# A minibinder for a DjlA N-terminal domain-containing protein

The target is a co-chaperone DjlA N-terminal domain-containing protein from Alphaproteobacteria.

Target sequence: MLSNASAIKDLFMNNLDPIDSLIYTMTLSAAISGDITDKELNVIKYLFTTLPVFENSNNDHLSKKIIESLEVVKSEPNIENIIDLINDSLENNSNLKKTAYIIAIEIMMADLEVTEESHRLLELFENSFGLDNLETSSIKHTMKFKYQDLKQ

Starting binder: MSFKLSPEAKERLRELVKENKDASFLDVTILMGTFLIEEGLTLEDLKKVVEYFKSKYGGKSMPVIHARIKSNEEFLEAFLDVLEEFVKKNS

This is the structural model for those sequences.
């Protein structure tokens, strides 16, 4: 038990507040396939200005947390550790875990094509958040119709 | 508190972190934390030291502080300085 990596991890990885963890979710989801695109930034800004969870946050805070989260992503080669940071901050709010999952899909759909890296990231979110298959299938089904492809 | 980190133990920890200078934040903190617990620091006291360290950086989370310091070796030195201060205040 003295070598309990989980207890040590929890001591060092706590204290990301839930709103900041949603910003981390947006940044990780946008950056997973390469540099963040203008379309991804536009979606991030749209969600930040329209979603109730961000009602009391301002653009300066968003800008600081985007930069901060990119620094963490760059310094942490195992993205599962970043997802665990997000999950730990949301441990007491299972509804915000579902919100984070929805937000991740919204960002990934910015270019109307979901990459292999994005699919793998969604699987990691599902596993870490403990989301059940019925709920993830329902969310994905809804997003399919929201982002319906009208090309010929 | 009765915890003491001898100069020899500090050097062993510095060498361990130097051997892992490219390790992730999580890996280096597990290395550091495990070493300190094996040297006699309790998990409860380690928690207090971590909270004290964060207070010195405006309450920022540990991954953010580590990313801004940019070096596992410099992060260790900053953490050891805080640990020694904490031990002196609580001895």
């Amino acid at each position: 038990m003295l070598s309990n990596a989980s207890a040590i991890k929890d001591l060092f990885m706590n204290n990301l507040d839930p709103i900041d963890s949603l910003i981390y979710t947006m940044t990780l989801s946008a950056a997973i396939s390469g540099d963040i695109t203008d379309k991804e930034l536009n979606v991030i800004k749209y969600l930040f200005t329209t979603l109730p969870v961000f009602e009391n946050s301002n653009n300066d805070h968003l800008s600081k947390k985007i930069i901060e989260s990119l620094e963490v992503v760059k310094s942490e080669p195992n993205i599962e550790n970043i997802i665990d940071l997000i999950n730990d901050s949301l441990e007491n709010n299972s509804n915000l875990k579902k919100t984070a999952y929805i937000i991740a899909i919204e960002i990934m759909m910015a270019d109307l094509e979901v990459t292999e890296e994005s699919h793998r990231l969604l699987e990691l979110f599902e596993n870490s958040f403990g989301l059940d298959n019925l709920e993830t299938s329902s969310i994905k089904h809804t997003m399919k119709f929201k982002y319906q492809d009208l090309k010929q | 508190m009765s915890f003491k980190l001898s100069p020899e133990a500090k050097e062993r920890l510095r060498e361990l972190v130097k051997e892992n200078k490219d390790a992730s934040f999580l890996d280096v903190t597990i290395l550091m934390g495990t070493f300190l617990i094996e040297e006699g620091l309790t998990l409860e006291d380690l928690k207090k030291v971590v909270e004290y360290f964060k207070s010195k950086y405006g309450g920022k989370s540990m991954p953010v502080i580590h990313a801004r310091i940019k070096s596992n070796e410099e992060f260790l030195e900053a953490f050891l300085d805080v640990l020694e201060e904490f031990v002196k205040k609580n001895s």

Every structure and change in binding described here is a computed prediction, not a measurement.

## Around the target's Phe12 and Met13

The starting binder is our first reference, the design against which a variant is judged. Its Leu26, in helix 2, rests against the target's Lys9 and Asn81. As for Leu26Ile, the binder is predicted to bind about as well as before. Isoleucine keeps both neighbors and adds the target's Met13, while the binder's Lys54 trades a hydrogen bond to the target's Asn14 for simple contact with Asn15. These small changes may cancel, and leucine stays.

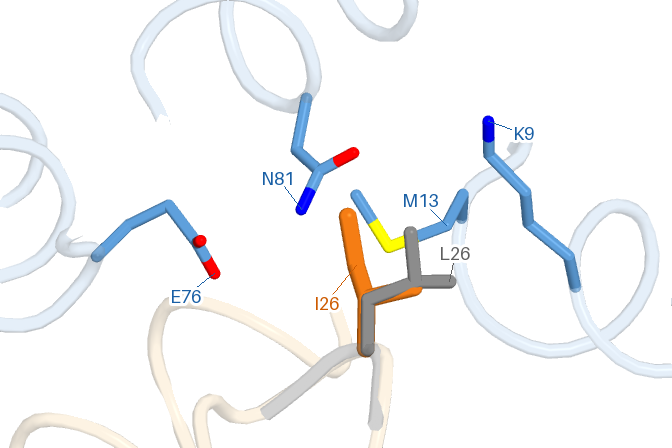
Leu26Ile near the target's Lys9, Met13, Glu76 and Asn81, with the old side chain gray, the new one orange and target residues blue. In every panel, a dashed line is a polar contact in that particular model; some don't hold up in repeat predictions, and the text doesn't count them.

Val50, in the binder's helix 3, touches the target's Phe12. Swap in Val50Ile and predicted binding matches the reference. The extra carbon reaches the target's Leu11, and the binder's Lys60 gains a salt bridge to the target's Glu68, but the binder's Ile37 loses the target's Ile8. Either branched hydrophobic residue seems adequate for this greasy patch, and valine is kept.

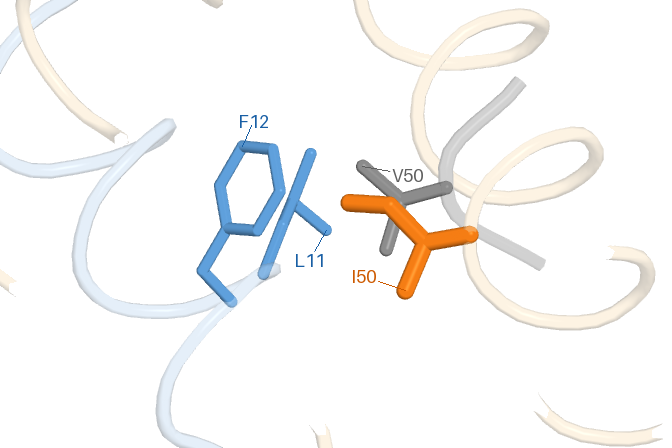
Val50Ile beside the target's Leu11 and Phe12.

Leu26Met again replaces the binder leucine that meets the target's Lys9 and Asn81. Under this substitution, modelled binding is essentially unaffected. Methionine adds contact with the target's Met13 and a backbone hydrogen bond to Glu76, which also bonds to the binder's Ser24. Why these additions bring no benefit is unclear, and the reference stands.

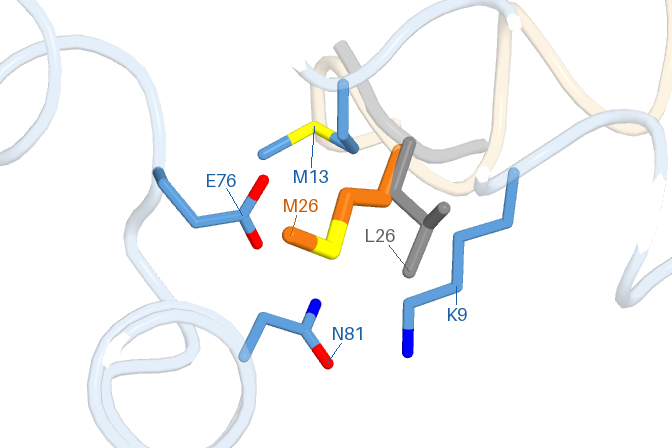
Leu26Met among the target's Lys9, Met13, Glu76 and Asn81.

Next door, the binder's Phe25 lies against the target's Phe12 and Met13. Grafting Phe25Met onto the reference leaves its predicted grip unchanged. Methionine holds only the target's Met13, and the bond from the binder's Lys54 to the target's Asn14 disappears. The aromatic contact with Phe12 appears dispensable at this stage, perhaps because several other binder residues cover that ring. The substitution is not carried forward.

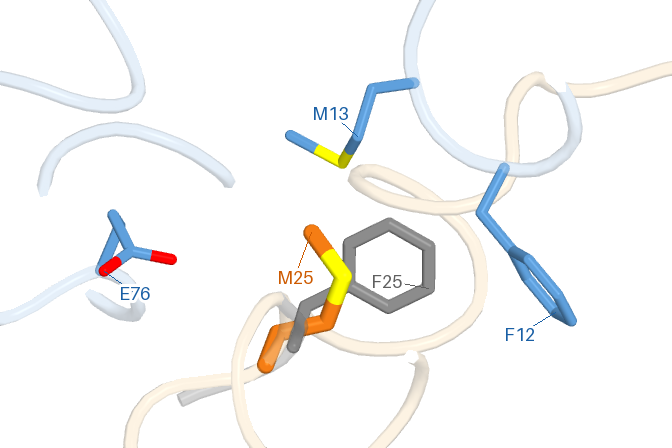
Phe25Met with the target's Phe12, Met13 and Glu76.

## Helix 4 and its neighbors

The binder's Ala67, in helix 4, only grazes the target's Glu71, Val72 and Ser75. For Ala67Met, predicted binding is lower. The variant cannot be placed reliably on the target, so there are no new contacts to read. A long side chain may simply not fit where helix 4 approaches the target's helix, and alanine stays.

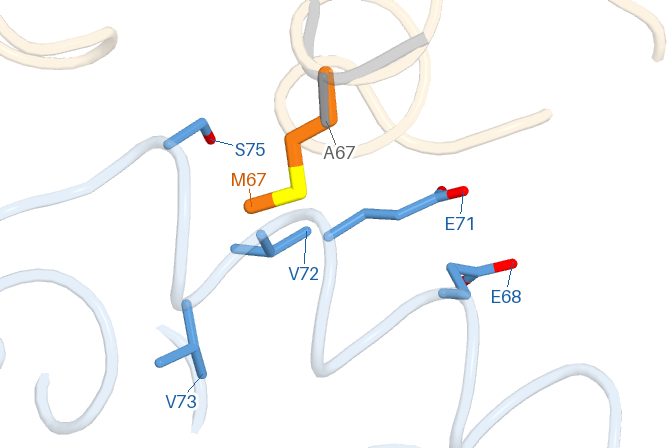
Ala67Met laid onto the earlier design's pose, near the target's Glu68, Glu71, Val72, Val73 and Ser75.

The adjacent binder residue, His66, makes no consistent contact with the target. Variant His66Ser shows a loss in predicted affinity, and its placement is also uncertain. The contacts do not explain this, although histidine might support helix 4 or interact intermittently with the target. It is retained.

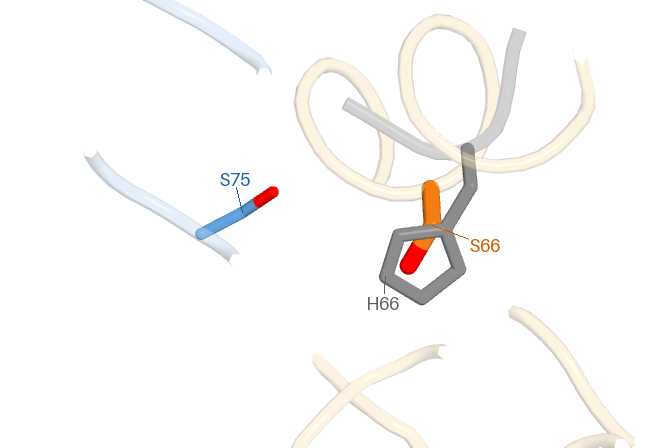
His66Ser near the target's Ser75.

The next variant combines Thr34Glu, in helix 2, with Ser61Met, in the loop before helix 4. The binder's Thr34 brushes the target's Ile8, and its Ser61 brushes the target's Asn14. As for this pair, the binder is predicted to bind far better. Glu34 now sits against Ile8, presumably using the hydrocarbon part of its side chain, and Met61 reaches the target's Leu16. Longer side chains plausibly fill gaps at both sites, but this variant cannot divide the credit. Both enter the new reference.

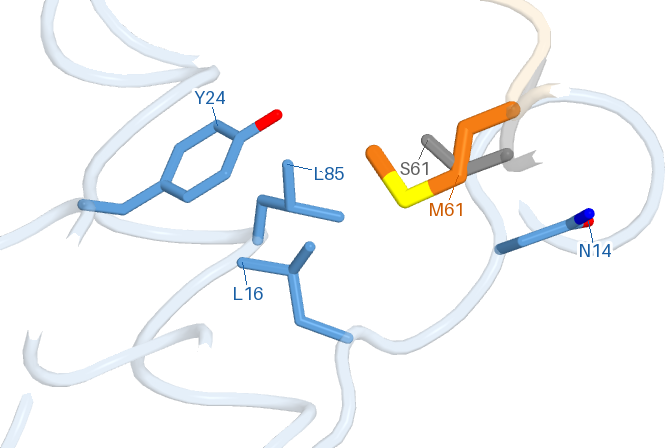
Ser61Met with the target's Asn14, Leu16, Tyr24 and Leu85.

Val64, in the binder's helix 4, presses against the target's Glu68. Swap in Val64Ala and the binder is expected to be far stronger. Alanine itself only skims the target's Glu68, Glu71 and Val72, and the revealing changes lie elsewhere. The binder's Phe25 gains contact with the target's Ser75, including a hydrogen bond between their backbones. A backbone hydrogen bond to the target's Glu76 passes from the binder's Phe25 to Leu26, while its Ser24 releases the target's Pro77 and Asn81.

A likely reading is that valine props the surfaces apart, and trimming it lets the binder settle into a better position. Alanine is also more comfortable in a helix. This variant becomes the reference.

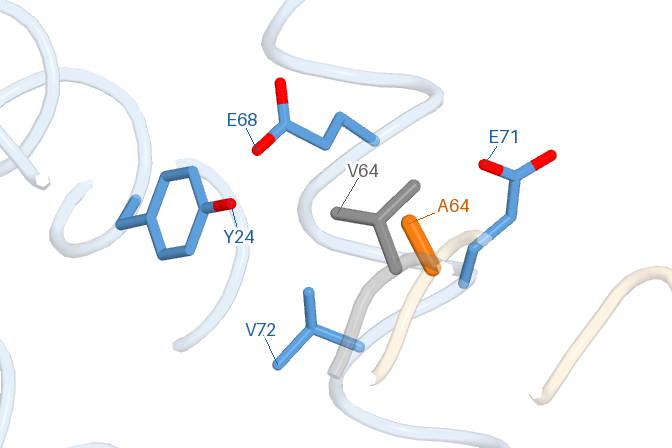
Val64Ala facing the target's Tyr24, Glu68, Glu71 and Val72.

Glu51Ser and Gly58Ala come together. The binder's Glu51, in helix 3, has only marginal contact with the target's Asn14, and Gly58, in the following loop, has no regular partner. Under these substitutions, predicted binding is worse. Neither new residue engages the target consistently, so the cause may be internal: serine favors helices less than glutamate, and alanine cannot adopt every backbone shape open to glycine. Both are dropped.

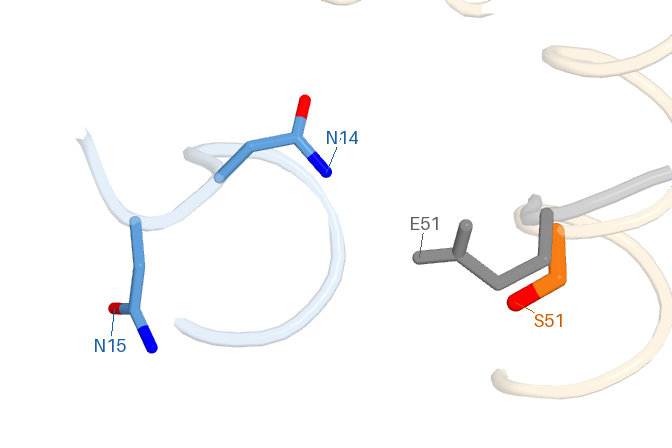
Glu51Ser near the target's Asn14 and Asn15.

## Helix 2 and the target's Ser75 and Glu76

Phe25Ile and Ile30Met both alter the binder's helix 2. Phe25 now touches the target's Phe12, Met13 and Ser75 and bonds to the Ser75 backbone, while Ile30 covers the target's Ala5. Grafting the pair onto the reference greatly loosens its predicted grip, and no dependable arrangement of the complex emerges. Isoleucine branches close to the backbone and might disturb that hydrogen bond in a way the unbranched methionine tolerated earlier would not. Ile30Met could equally be responsible, and neither is kept.

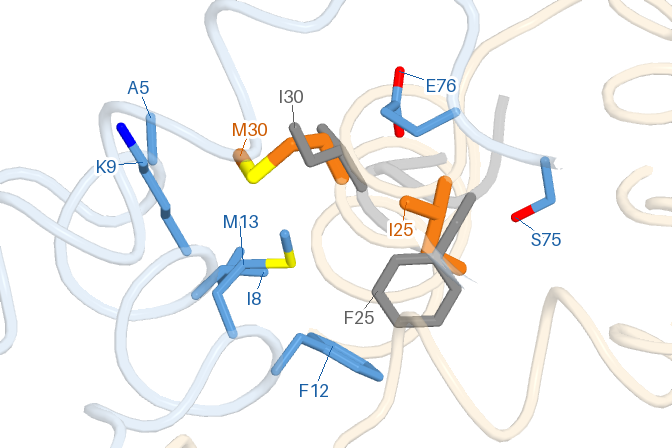
Phe25Ile and Ile30Met with the target's Ala5, Ile8, Lys9, Phe12, Met13, Ser75 and Glu76.

Leu26Ile now returns on the updated reference, where the binder's Leu26 touches the target's Lys9, Met13, Glu76 and Asn81 and makes a backbone hydrogen bond to Glu76. For this variant, predicted binding is far lower. Isoleucine preserves all those contacts, so they offer no explanation. Since the same substitution was harmless in the starting binder, the resettled interface may be more sensitive to side-chain shape. Leucine stays, and the lesson is that tolerance depends on the surrounding design.

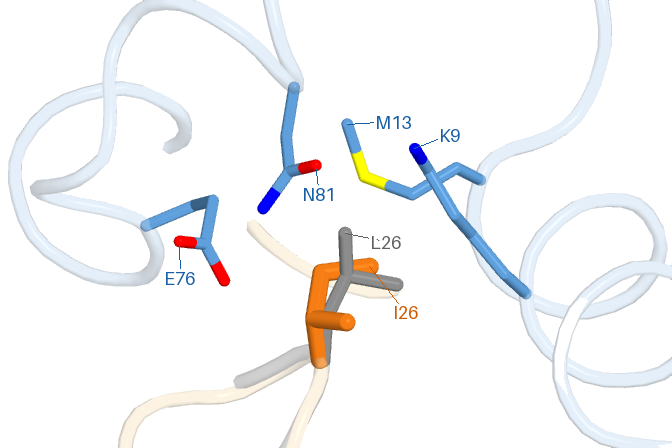
Leu26Ile beside the target's Lys9, Met13, Glu76 and Asn81.

Leu26Phe puts an aromatic ring into that same cluster of target residues. This variant shows a large loss in computed affinity. Phenylalanine gives up the target's Lys9 and the backbone bond to Glu76, and the binder's Phe25 and Pro63 both lose their hydrogen bonds to the target's Ser75. The binder's Ala64 gains contact with the target's Glu68. The ring probably displaces the binder enough to break its backbone bonds, so the reference is unchanged.

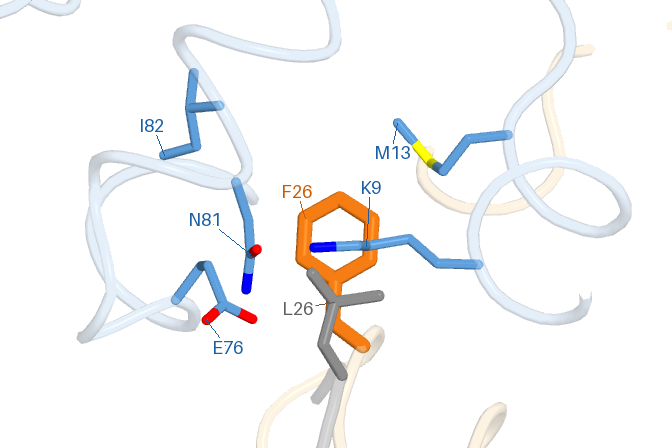
Leu26Phe among the target's Lys9, Met13, Glu76, Asn81 and Ile82.

Thr29Phe is paired with Met61Ser, a return to the original loop residue. The binder's Thr29 touches the target's Phe12, and Met61 by now lies against the target's Glu68 and Leu85. As for this combination, the binder is predicted to bind far worse. Phe29 still meets Phe12, but Ser61 only grazes the target's Tyr24 and Glu68. The binder's Ser24 switches its hydrogen bond from the target's Glu76 to Asn81, and its Phe25 and Leu26 lose their backbone bonds to the target's Ser75 and Glu76. Crowding at position 29, lost hydrophobic contact at 61, or both could be the cause. Neither substitution is adopted.

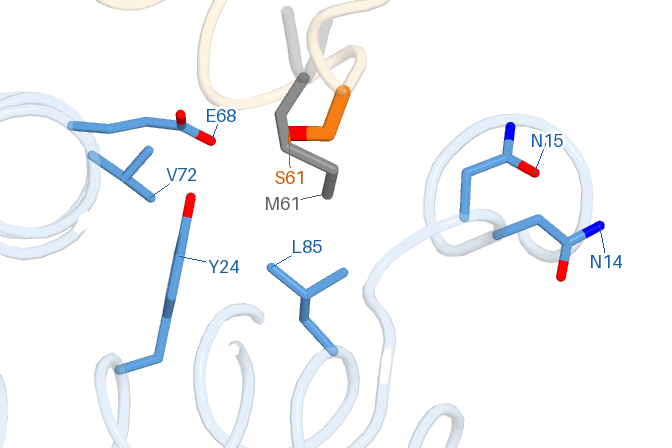
Met61Ser with the target's Asn14, Asn15, Tyr24, Glu68, Val72 and Leu85.

## From helix 3 into helix 4

Lys47, in the binder's helix 3, leans on the target's Leu11. Swap in Lys47Ser and modelled binding is much like that of the reference. Serine still touches Leu11, suggesting that lysine's length and charge add little here. With no gain, lysine remains.

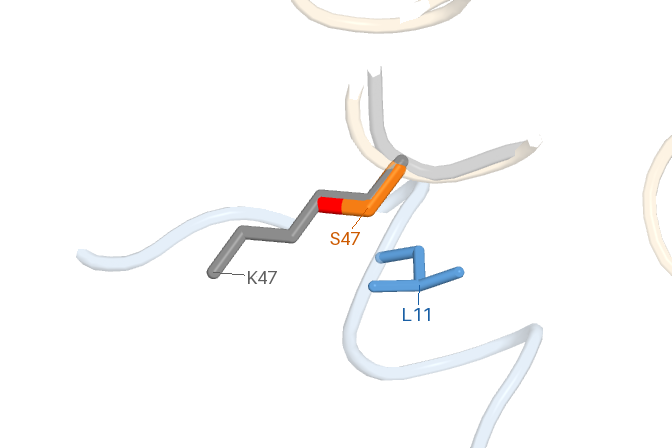
Lys47Ser beside the target's Leu11.

The binder's Lys60, in the loop before helix 4, makes only glancing contact with the target's Glu71. Under Lys60Leu, predicted binding is better. Leucine settles against the target's Glu68, and the neighboring binder residue Met61 gains a backbone hydrogen bond to that glutamate. Lysine looks like the natural partner for an acidic surface, but an exposed, mobile charge often contributes little. Leucine may do more by covering the glutamate's hydrocarbon stem and steadying the loop. This variant becomes the reference.

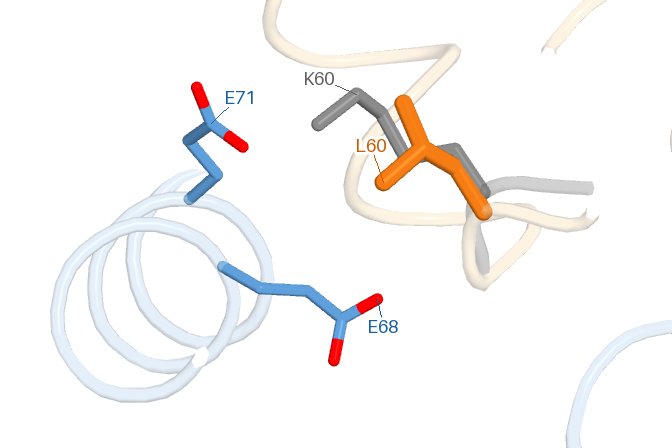
Lys60Leu near the target's Glu68 and Glu71.

Pro63, near the start of the binder's helix 4, touches the target's Val72 and makes a backbone hydrogen bond to Ser75. Grafting Pro63Val onto the reference sharply weakens its predicted grip. Valine keeps Val72, which the binder's Ala67 now also touches, but the bond to Ser75 goes. The binder's Phe25 loses Ser75 too, and its Ser24 loses the target's Glu76. Proline's compact, rigid ring probably sets the local shape on which these interactions depend, and it is kept.

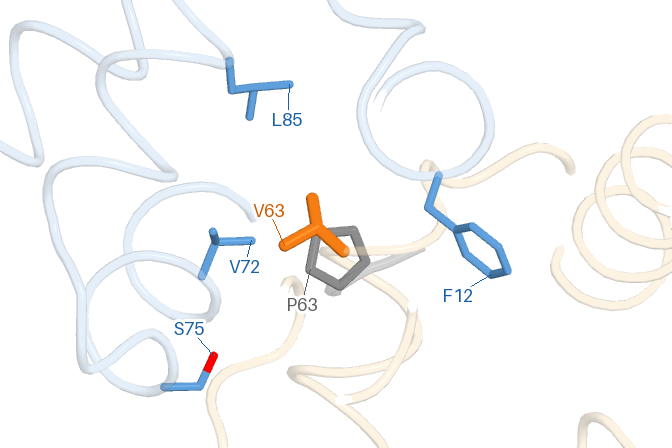
Pro63Val with the target's Phe12, Val72, Ser75 and Leu85.

Glu51Arg and Pro63Lys introduce positive charges in place of the binder glutamate that skims the target's Asn14 and the proline that meets its Val72 and Ser75. For this pair, predicted binding is far lower, and the binder's position on the target is uncertain. Losing proline is a plausible cause given the valine result, though arginine's share cannot be separated. Both are discarded.

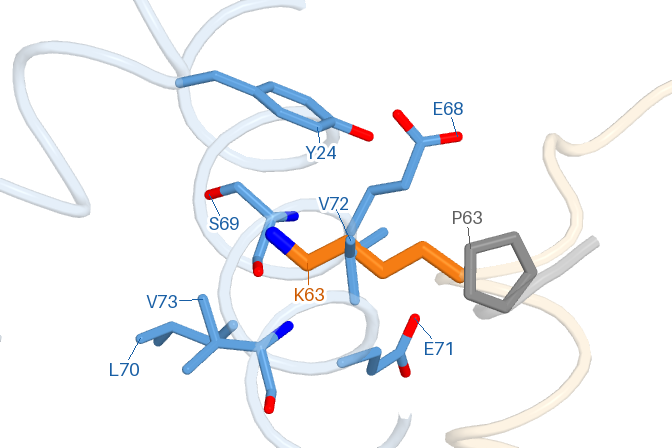
Pro63Lys laid onto the earlier design's pose, near the target's Tyr24, Glu68, Ser69, Leu70, Glu71, Val72 and Val73.

## What the target wants from a binder

The best design carries Thr34Glu, Lys60Leu, Ser61Met and Val64Ala. It is predicted to bind far better than the starting binder, and its interface is modelled with confidence.

Final binder: MSFKLSPEAKERLRELVKENKDASFLDVTILMGEFLIEEGLTLEDLKKVVEYFKSKYGGLMMPAIHARIKSNEEFLEAFLDVLEEFVKKNS

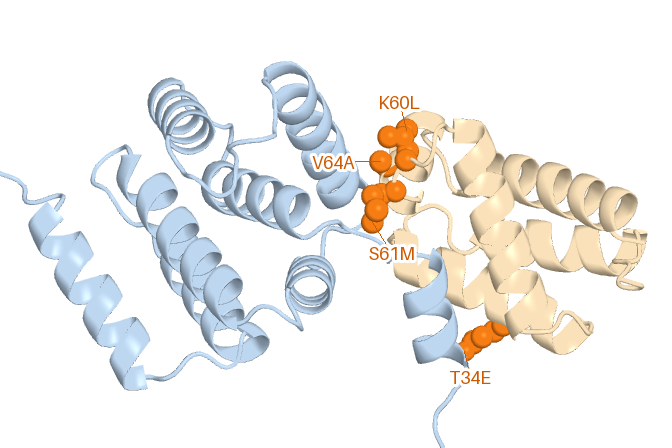
The final complex, with the target pale blue, the binder pale orange and side chains that differ from the start shown as orange spheres.

The predictions favor a largely hydrophobic cover for the target's Phe12, supplied by the binder's Phe25, Thr29, Leu46, Val50, Met62 and Phe79. Beside it, the binder's Ile30, Glu34, Ile37 and Leu43 cover the target's Asn4, Ala5, Ala7 and Ile8. Many of these positions were never varied, but position 50 accepted isoleucine and nearby position 47 accepted serine.

They also favor a close fit around the target's Ser75 and Glu76, with hydrogen bonds from the binder's Ser24, Phe25, Leu26, Pro63, His66 and Ala67. That fit appears to need leucine at 26, proline at 63, histidine at 66 and small residues at 64 and 67. In the preceding binder loop, hydrophobic Leu60 and Met61 suit the target's Glu68, with Met61 also reaching its Leu85, while in helix 4 the binder's Arg68 forms a salt bridge with the target's Glu71.

The changes to avoid, by these predictions, are extra bulk at binder positions 64 and 67, replacement of Pro63 or His66, and isoleucine or phenylalanine at 26 once the close fit is established.